# Side chains at the interface of a minibinder and a bacterial Panacea domain protein

The target is a bacterial antitoxin SocA-like Panacea domain-containing protein, possibly a single domain of it: MVNVHDVAVYILEKMGPLMAMKLQKLVYYSQAWSLVWDEEPLFSEKIEAWANGPVVPALYNSHRGQFKVSELSEGNSSNLTPTQRETIDEVINFYGDRSSLWLSDLTHKEDPWIDARQGLMLGERGNKEITHAAMAEYYSSL

The starting minibinder has 63 residues: HIPEAELEAIRLYFRVMTPARQVLKLVREQSGSGSSLRRELKAQLRELRATAGRIIEEVRRNQ

Co-folded model of the target and the binder:
Amino acid sequence: MVNVHDVAVYILEKMGPLMAMKLQKLVYYSQAWSLVWDEEPLFSEKIEAWANGPVVPALYNSHRGQFKVSELSEGNSSNLTPTQRETIDEVINFYGDRSSLWLSDLTHKEDPWIDARQGLMLGERGNKEITHAAMAEYYSSL
Amino acid sequence: HIPEAELEAIRLYFRVMTPARQVLKLVREQSGSGSSLRRELKAQLRELRATAGRIIEEVRRNQ
């Protein structure tokens, strides 16, 4: 199984250095559209609904303290299949020219994040999981 | 802040793209990597992406 670091490395290879928050959102949308278009997850690592949008904590641990990410110490993009790369390329093409703030704002208007934040105040810390089922349901219904 | 018109354009984009991607997957599974049908579908998908992206950007710029 491909892991989240393999996906993140691929994105960095295609786009060059990125703001850490933007990398997280592109990884999130890569998973979302893999679940819908390919009917399989790209990675099994948990996605959580943090205050500023979806975050994969396993990936966060690899770039913690870095404002801008140019490379990661783990991950190998050659682990991705051609189908998986095509899905990530679509995500990059659609979302990749948008700011991290715009992407964060978009996720705040979408049910997977909203529903995982239920019961939390704006800006309050939270770490509820955004499940594969929640993502597949919402993004397939667009 | 993302305007409602832009959100609608985004939903429309993915409503078009999702079945297109599903057709490509079926063709790939039947035809293998060298199929001329698969290559043509990939080319059409790239053009659809580019066109939809320009429309969404124009919607965003006009908000």

The site is mostly helical. It includes the target's aromatic Trp33, Trp37, Phe94, Tyr95 and Trp102, its acidic Asp38, Glu86 and Glu90, and its loop residues Arg98 and Leu142. The binder meets this surface with two helices, the first supplying most of the contacts.

All structures here are computed, so every effect on binding is a prediction rather than a measurement. Each mutant is made from, and compared with, the current lead, meaning the best design so far. Mutations are always in the binder.

## The first helix near the binder's amino terminus

What happens with asparagine in place of Glu6?

Prediction: Binding weakens. Glu6 forms a salt bridge with the target's Arg98, whereas the shorter, neutral asparagine finds no steady partner. New contacts elsewhere apparently do not make up for the lost charge pair.

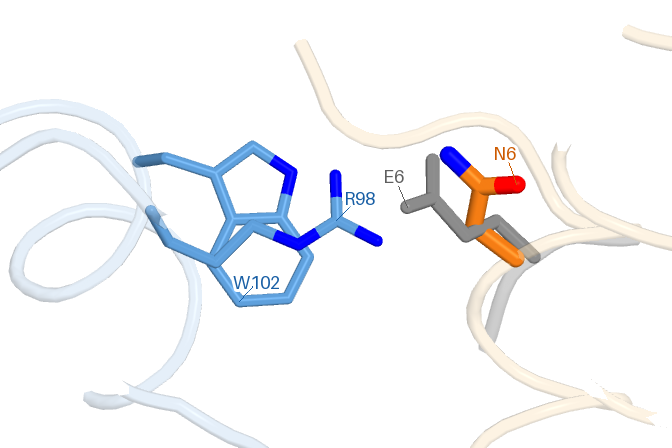
Asparagine (orange) in place of Glu6 (gray), with the target's Arg98 and Trp102 (blue). Dashes in these pictures mark polar contacts in a single prediction; some don't hold up in repeat predictions, and the text doesn't count them.

How does the binder fare with alanine in place of Arg11?

Prediction: Binding stays about the same. Both residues only graze the target's Leu142, so trimming the long side chain seems to remove little from the interface. The mutation is not kept.

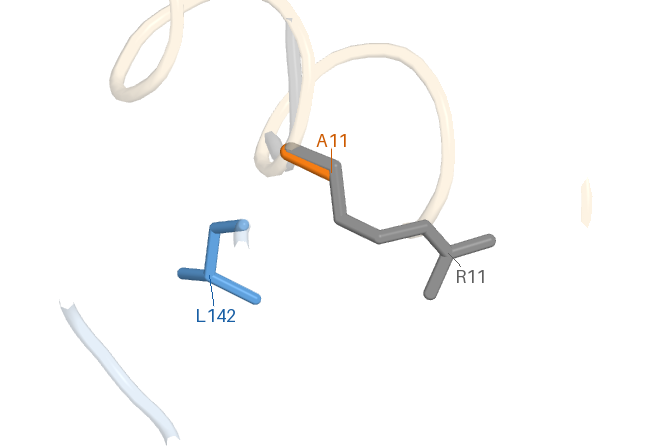
Alanine in place of Arg11, with the target's Leu142.

What is the effect of glutamate in place of Tyr13?

Prediction: This mutation greatly weakens binding. Tyr13 rests against the target's Phe94, and a charged carboxylate is probably a poor substitute for that ring. The mutant cannot be placed on the target with confidence, so its own contacts are unknown.

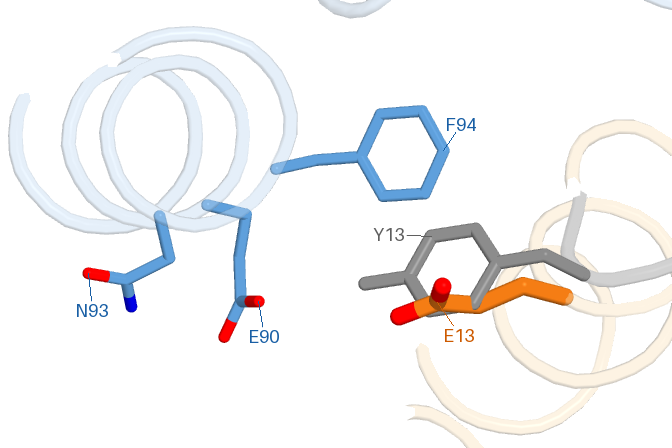
Glutamate in place of Tyr13, with the target's Glu90, Asn93 and Phe94.

What about threonine in place of Ile10?

Prediction: There is little change in binding. Ile10 touches the target's Phe94 and Trp102, while the smaller threonine keeps only Phe94. The binder's Glu6 now lies against Trp102 and hydrogen-bonds to it, which may compensate. The starting design remains the current lead.

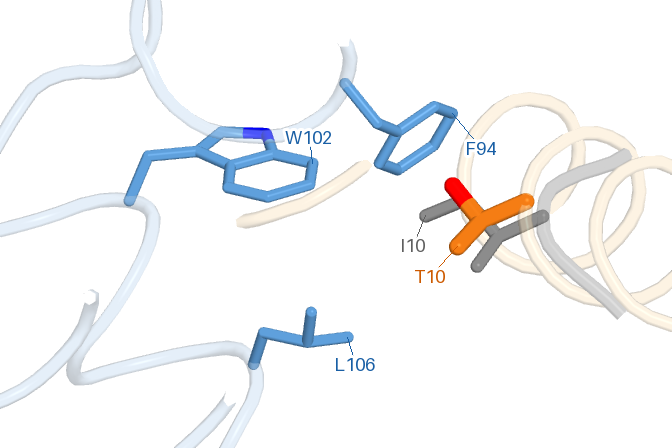
Threonine in place of Ile10, with the target's Phe94, Trp102 and Leu106.

## Along the first helix and across to the second

What does alanine in place of Arg28 do?

Prediction: It leaves binding roughly unchanged. Arg28 makes a hydrogen bond to the target's Thr83 and a salt bridge to its Glu86, and alanine makes neither. Such polar contacts may be worth little when water competes for them, or a new hydrogen bond from the binder's Tyr13 to the target's Glu90 may offset the loss. Arginine stays.

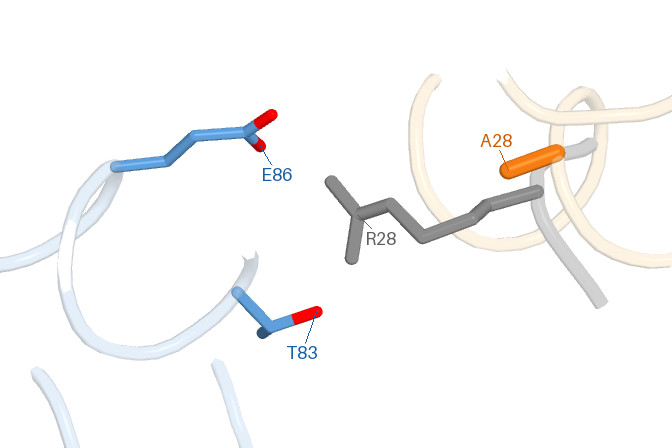
Alanine in place of Arg28, with the target's Thr83 and Glu86.

How does binding respond to phenylalanine in place of Arg21?

Prediction: Binding strengthens, and this mutant becomes the current lead. On the target, Arg21 lies against Trp37, hydrogen-bonds to Thr87 and pairs with Glu90. Phenylalanine gives up the polar links but packs against both Trp37 and Glu90, suggesting that a rigid, easily buried ring suits this spot better than a flexible charge. Nearby, the binder's Gln22 gains contact with the target's Trp37, and its Lys25 forms a salt bridge with the target's Asp38.

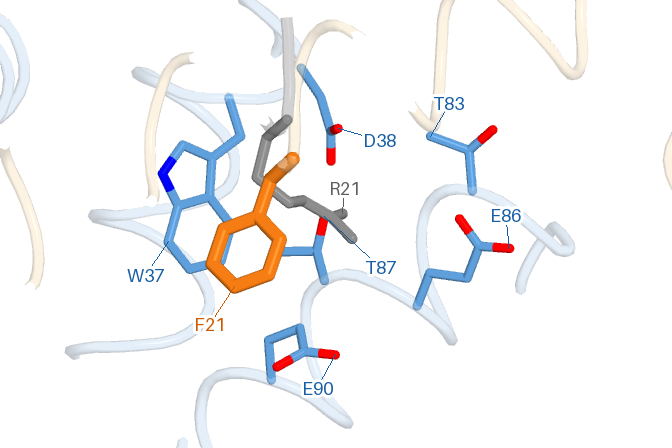
Phenylalanine in place of Arg21, with the target's Trp37, Asp38, Thr83, Glu86, Thr87 and Glu90.

What follows from aspartate in place of Glu6?

Prediction: The mutation weakens binding. Aspartate retains the negative charge, yet it loses the salt bridge to the target's Arg98 and merely brushes its Trp102. Like asparagine, it is one carbon shorter than glutamate, so reach appears to matter here.

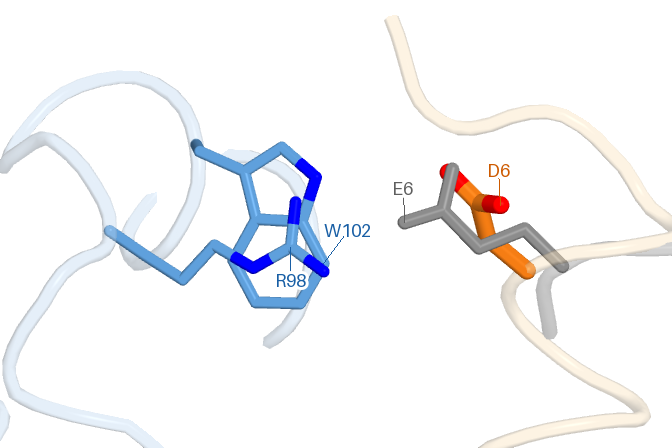
Aspartate in place of Glu6, with the target's Arg98 and Trp102.

What happens with serine in place of Phe21?

Prediction: Binding is weaker than in the current lead. Serine still touches the target's Trp37 but lacks the ring's contact with Glu90, and the binder's Lys25 loses its links to the target's Asp38, Thr83 and Thr87. A small polar group probably covers too little of this surface.

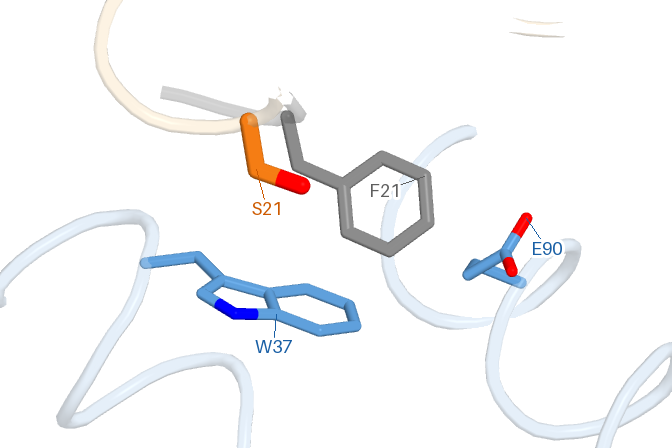
Serine in place of Phe21, with the target's Trp37 and Glu90.

On the second helix, what does tyrosine in place of Leu45 do?

Prediction: It strengthens binding and joins Phe21 in the current lead. Neither leucine nor tyrosine holds a steady target contact in these models, so direct contacts do not explain the gain. The binder may settle differently: its Tyr13 and Met17 now reach the target's Glu90, while its Gln22 loses touch with the target's Val36 and Trp37.

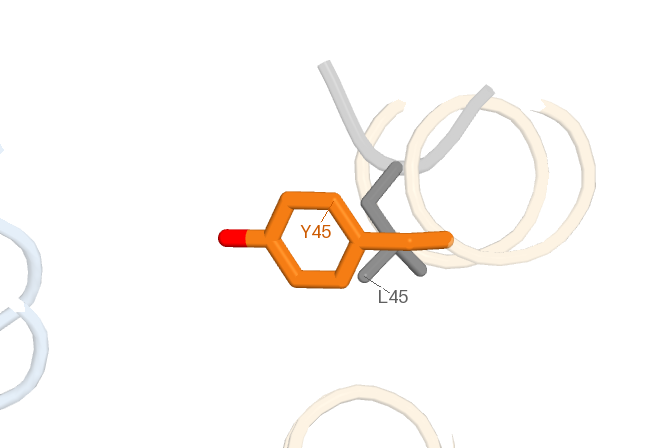
Tyrosine in place of Leu45, with no target residue near enough to be drawn.

## Around the target's Trp37

What is the effect of valine in place of Phe14?

Prediction: Binding weakens sharply. Phe14 nestles among the target's Trp33, Trp37, Phe94 and Tyr95, and valine reaches only Trp33. The short, branched side chain probably leaves much of this aromatic pocket unfilled.

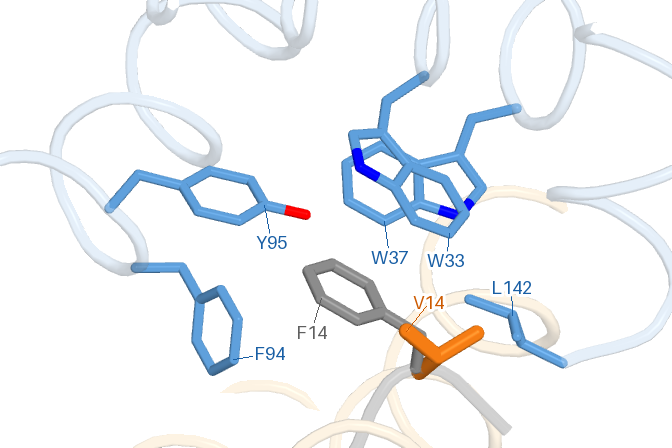
Valine in place of Phe14, with the target's Trp33, Trp37, Phe94, Tyr95 and Leu142.

How does the binder fare with aspartate in place of Phe21?

Prediction: This mutant binds more weakly. In the current lead, the ring spans the target's Trp37, Glu86, Thr87 and Glu90. Aspartate keeps only Trp37 and brings a negative charge close to the target's Asp38. Repulsion may add to the cost, although the result with neutral serine suggests that losing the ring is enough.

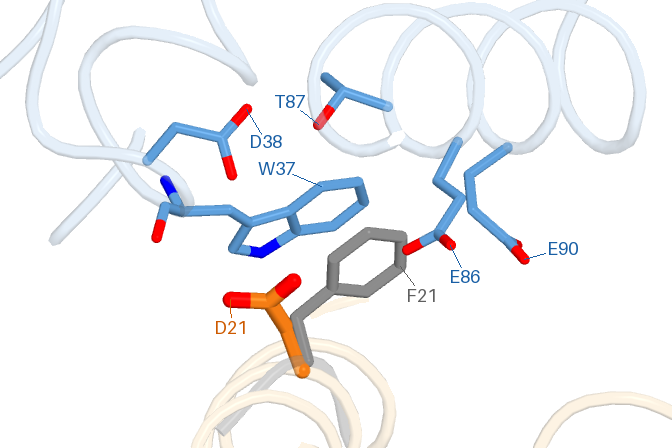
Aspartate in place of Phe21, with the target's Trp37, Asp38, Glu86, Thr87 and Glu90.

What about isoleucine in place of Thr18?

Prediction: Binding becomes far weaker. Thr18 both leans on the target's Trp37 and hydrogen-bonds to it. Isoleucine, larger and without a hydroxyl, loses both interactions and touches the target's Val36 instead. The missing bond, the extra bulk or both could be responsible.

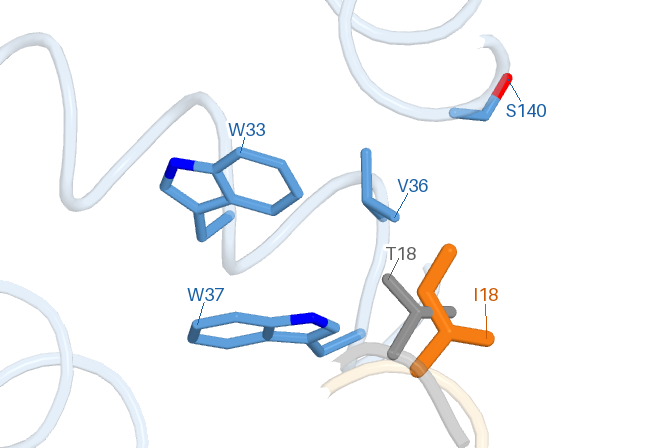
Isoleucine in place of Thr18, with the target's Trp33, Val36, Trp37 and Ser140.

## The second helix and the later turns of the first

What happens with tyrosine in place of Arg38?

Prediction: The mutation greatly strengthens binding and is carried forward with Phe21 and Tyr45. Arg38 has no steady partner on the target, and tyrosine only skims the target's Glu86, too little to explain so large a change. The effect may be indirect, since the binder's Gln22 now rests on the target's Trp37 and hydrogen-bonds to the backbone there and at Val36, although some other contacts disappear.

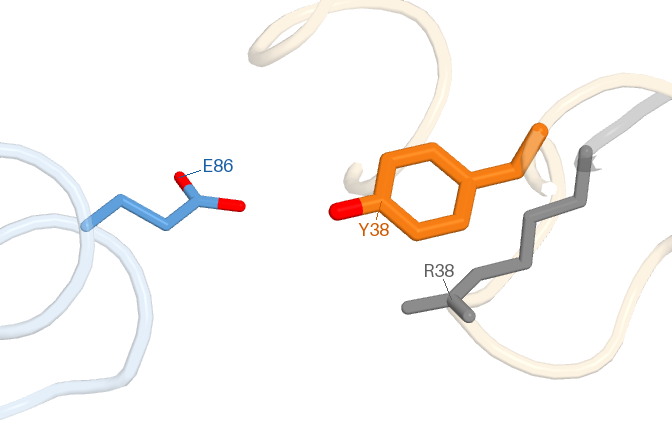
Tyrosine in place of Arg38, with the target's Glu86 and the previous binder superimposed on the new pose.

How does binding respond to valine in place of Gln22?

Prediction: It holds about level. Valine cannot make glutamine's hydrogen bonds to the target's backbone at Val36 and Trp37, but it still sits against Trp37. Those bonds therefore seem dispensable, which casts doubt on them as the source of the gain with Tyr38. The current lead keeps Gln22.

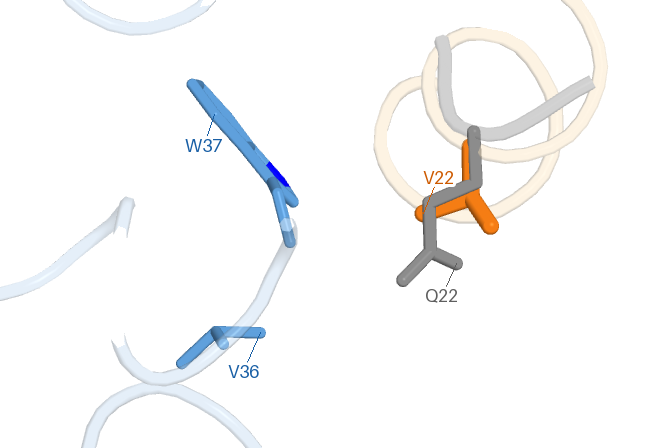
Valine in place of Gln22, with the target's Val36 and Trp37.

What does tyrosine in place of Glu29 do?

Prediction: It makes little difference to binding and is not adopted. Glu29 hydrogen-bonds to the target's Thr83, while tyrosine makes no lasting contact. As with the binder's Arg28, a polar link to this part of the site appears to count for little.

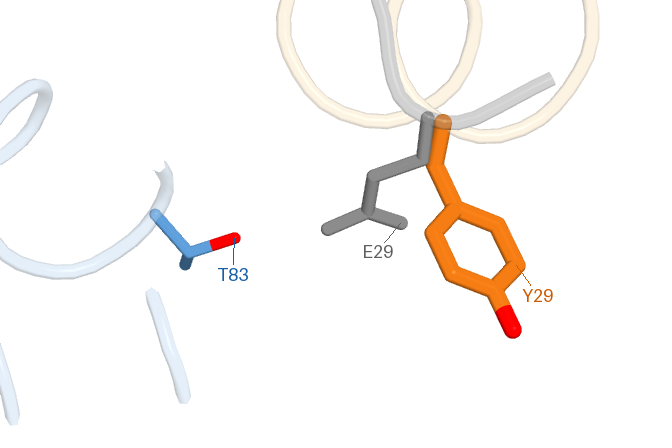
Tyrosine in place of Glu29, with the target's Thr83.

What follows from histidine in place of Arg49?

Prediction: Binding weakens. Both side chains touch the target's Asn93, but only arginine forms a salt bridge with its Glu90. Histidine is shorter and mostly uncharged at neutral pH, so the missing charge pair is the likely cause.

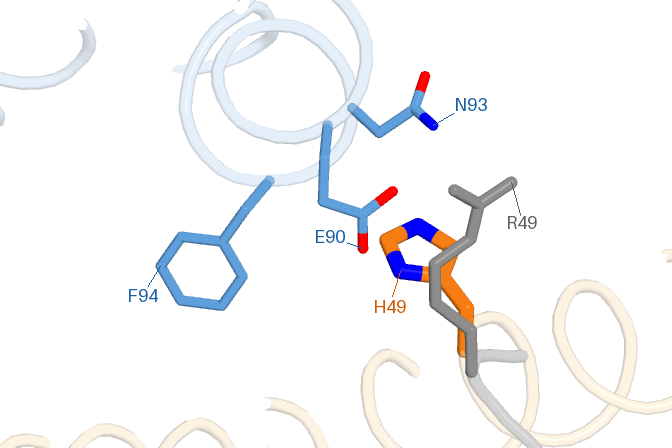
Histidine in place of Arg49, with the target's Glu90, Asn93 and Phe94.

What is the effect of leucine in place of Tyr45, restoring the starting residue?

Prediction: The reversal weakens binding, so tyrosine stays. With Tyr38 present, Tyr45 lies against the target's Glu90 and hydrogen-bonds to it, whereas leucine has no steady contact. The binder's Phe21 also loses its contacts with the target's Glu86 and Thr87. Because tyrosine is favored even in the earlier model without the Glu90 bond, it may also help seat the first helix.

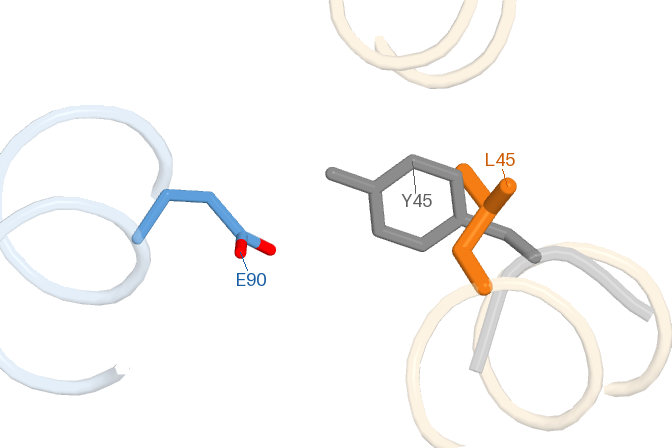
Leucine in place of Tyr45, with the target's Glu90.

## The whole interface

The best design overall has phenylalanine in place of Arg21, tyrosine in place of Arg38 and tyrosine in place of Leu45. It is predicted to bind far more strongly than the starting design, and its interface is modeled with confidence.

Its sequence is: HIPEAELEAIRLYFRVMTPAFQVLKLVREQSGSGSSLYRELKAQYRELRATAGRIIEEVRRNQ

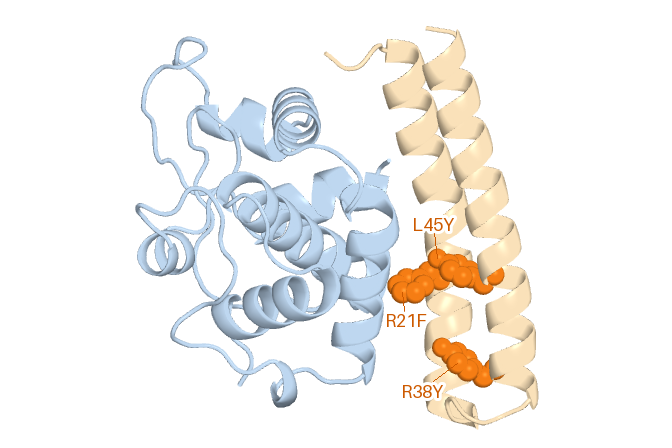
The final complex, with the target pale blue, the binder pale orange and the side chains that differ from the start as orange spheres.

What does this target want from a binder?

The predictions favor an aromatic face on the binder's first helix: Tyr13 against the target's Phe94, Phe14 in the aromatic pocket, and Phe21 across the target's Trp37 and Glu90. Among these rings, the binder's small Thr18 offers a hydroxyl to the target's Trp37. Long charged side chains are favored where they complete two salt bridges, from the binder's Glu6 to the target's Arg98 and from the binder's Arg49 to the target's Glu90. Tyrosine is preferred at binder positions 38 and 45, for reasons the contacts explain only in part.

Binder positions 10, 11, 22, 28 and 29 each tolerate the one replacement tried. The predictions argue against shortening the side chain at 6, using histidine at 49, or putting a small polar or acidic residue at 21. They argue most strongly against glutamate at 13, valine at 14 and isoleucine at 18.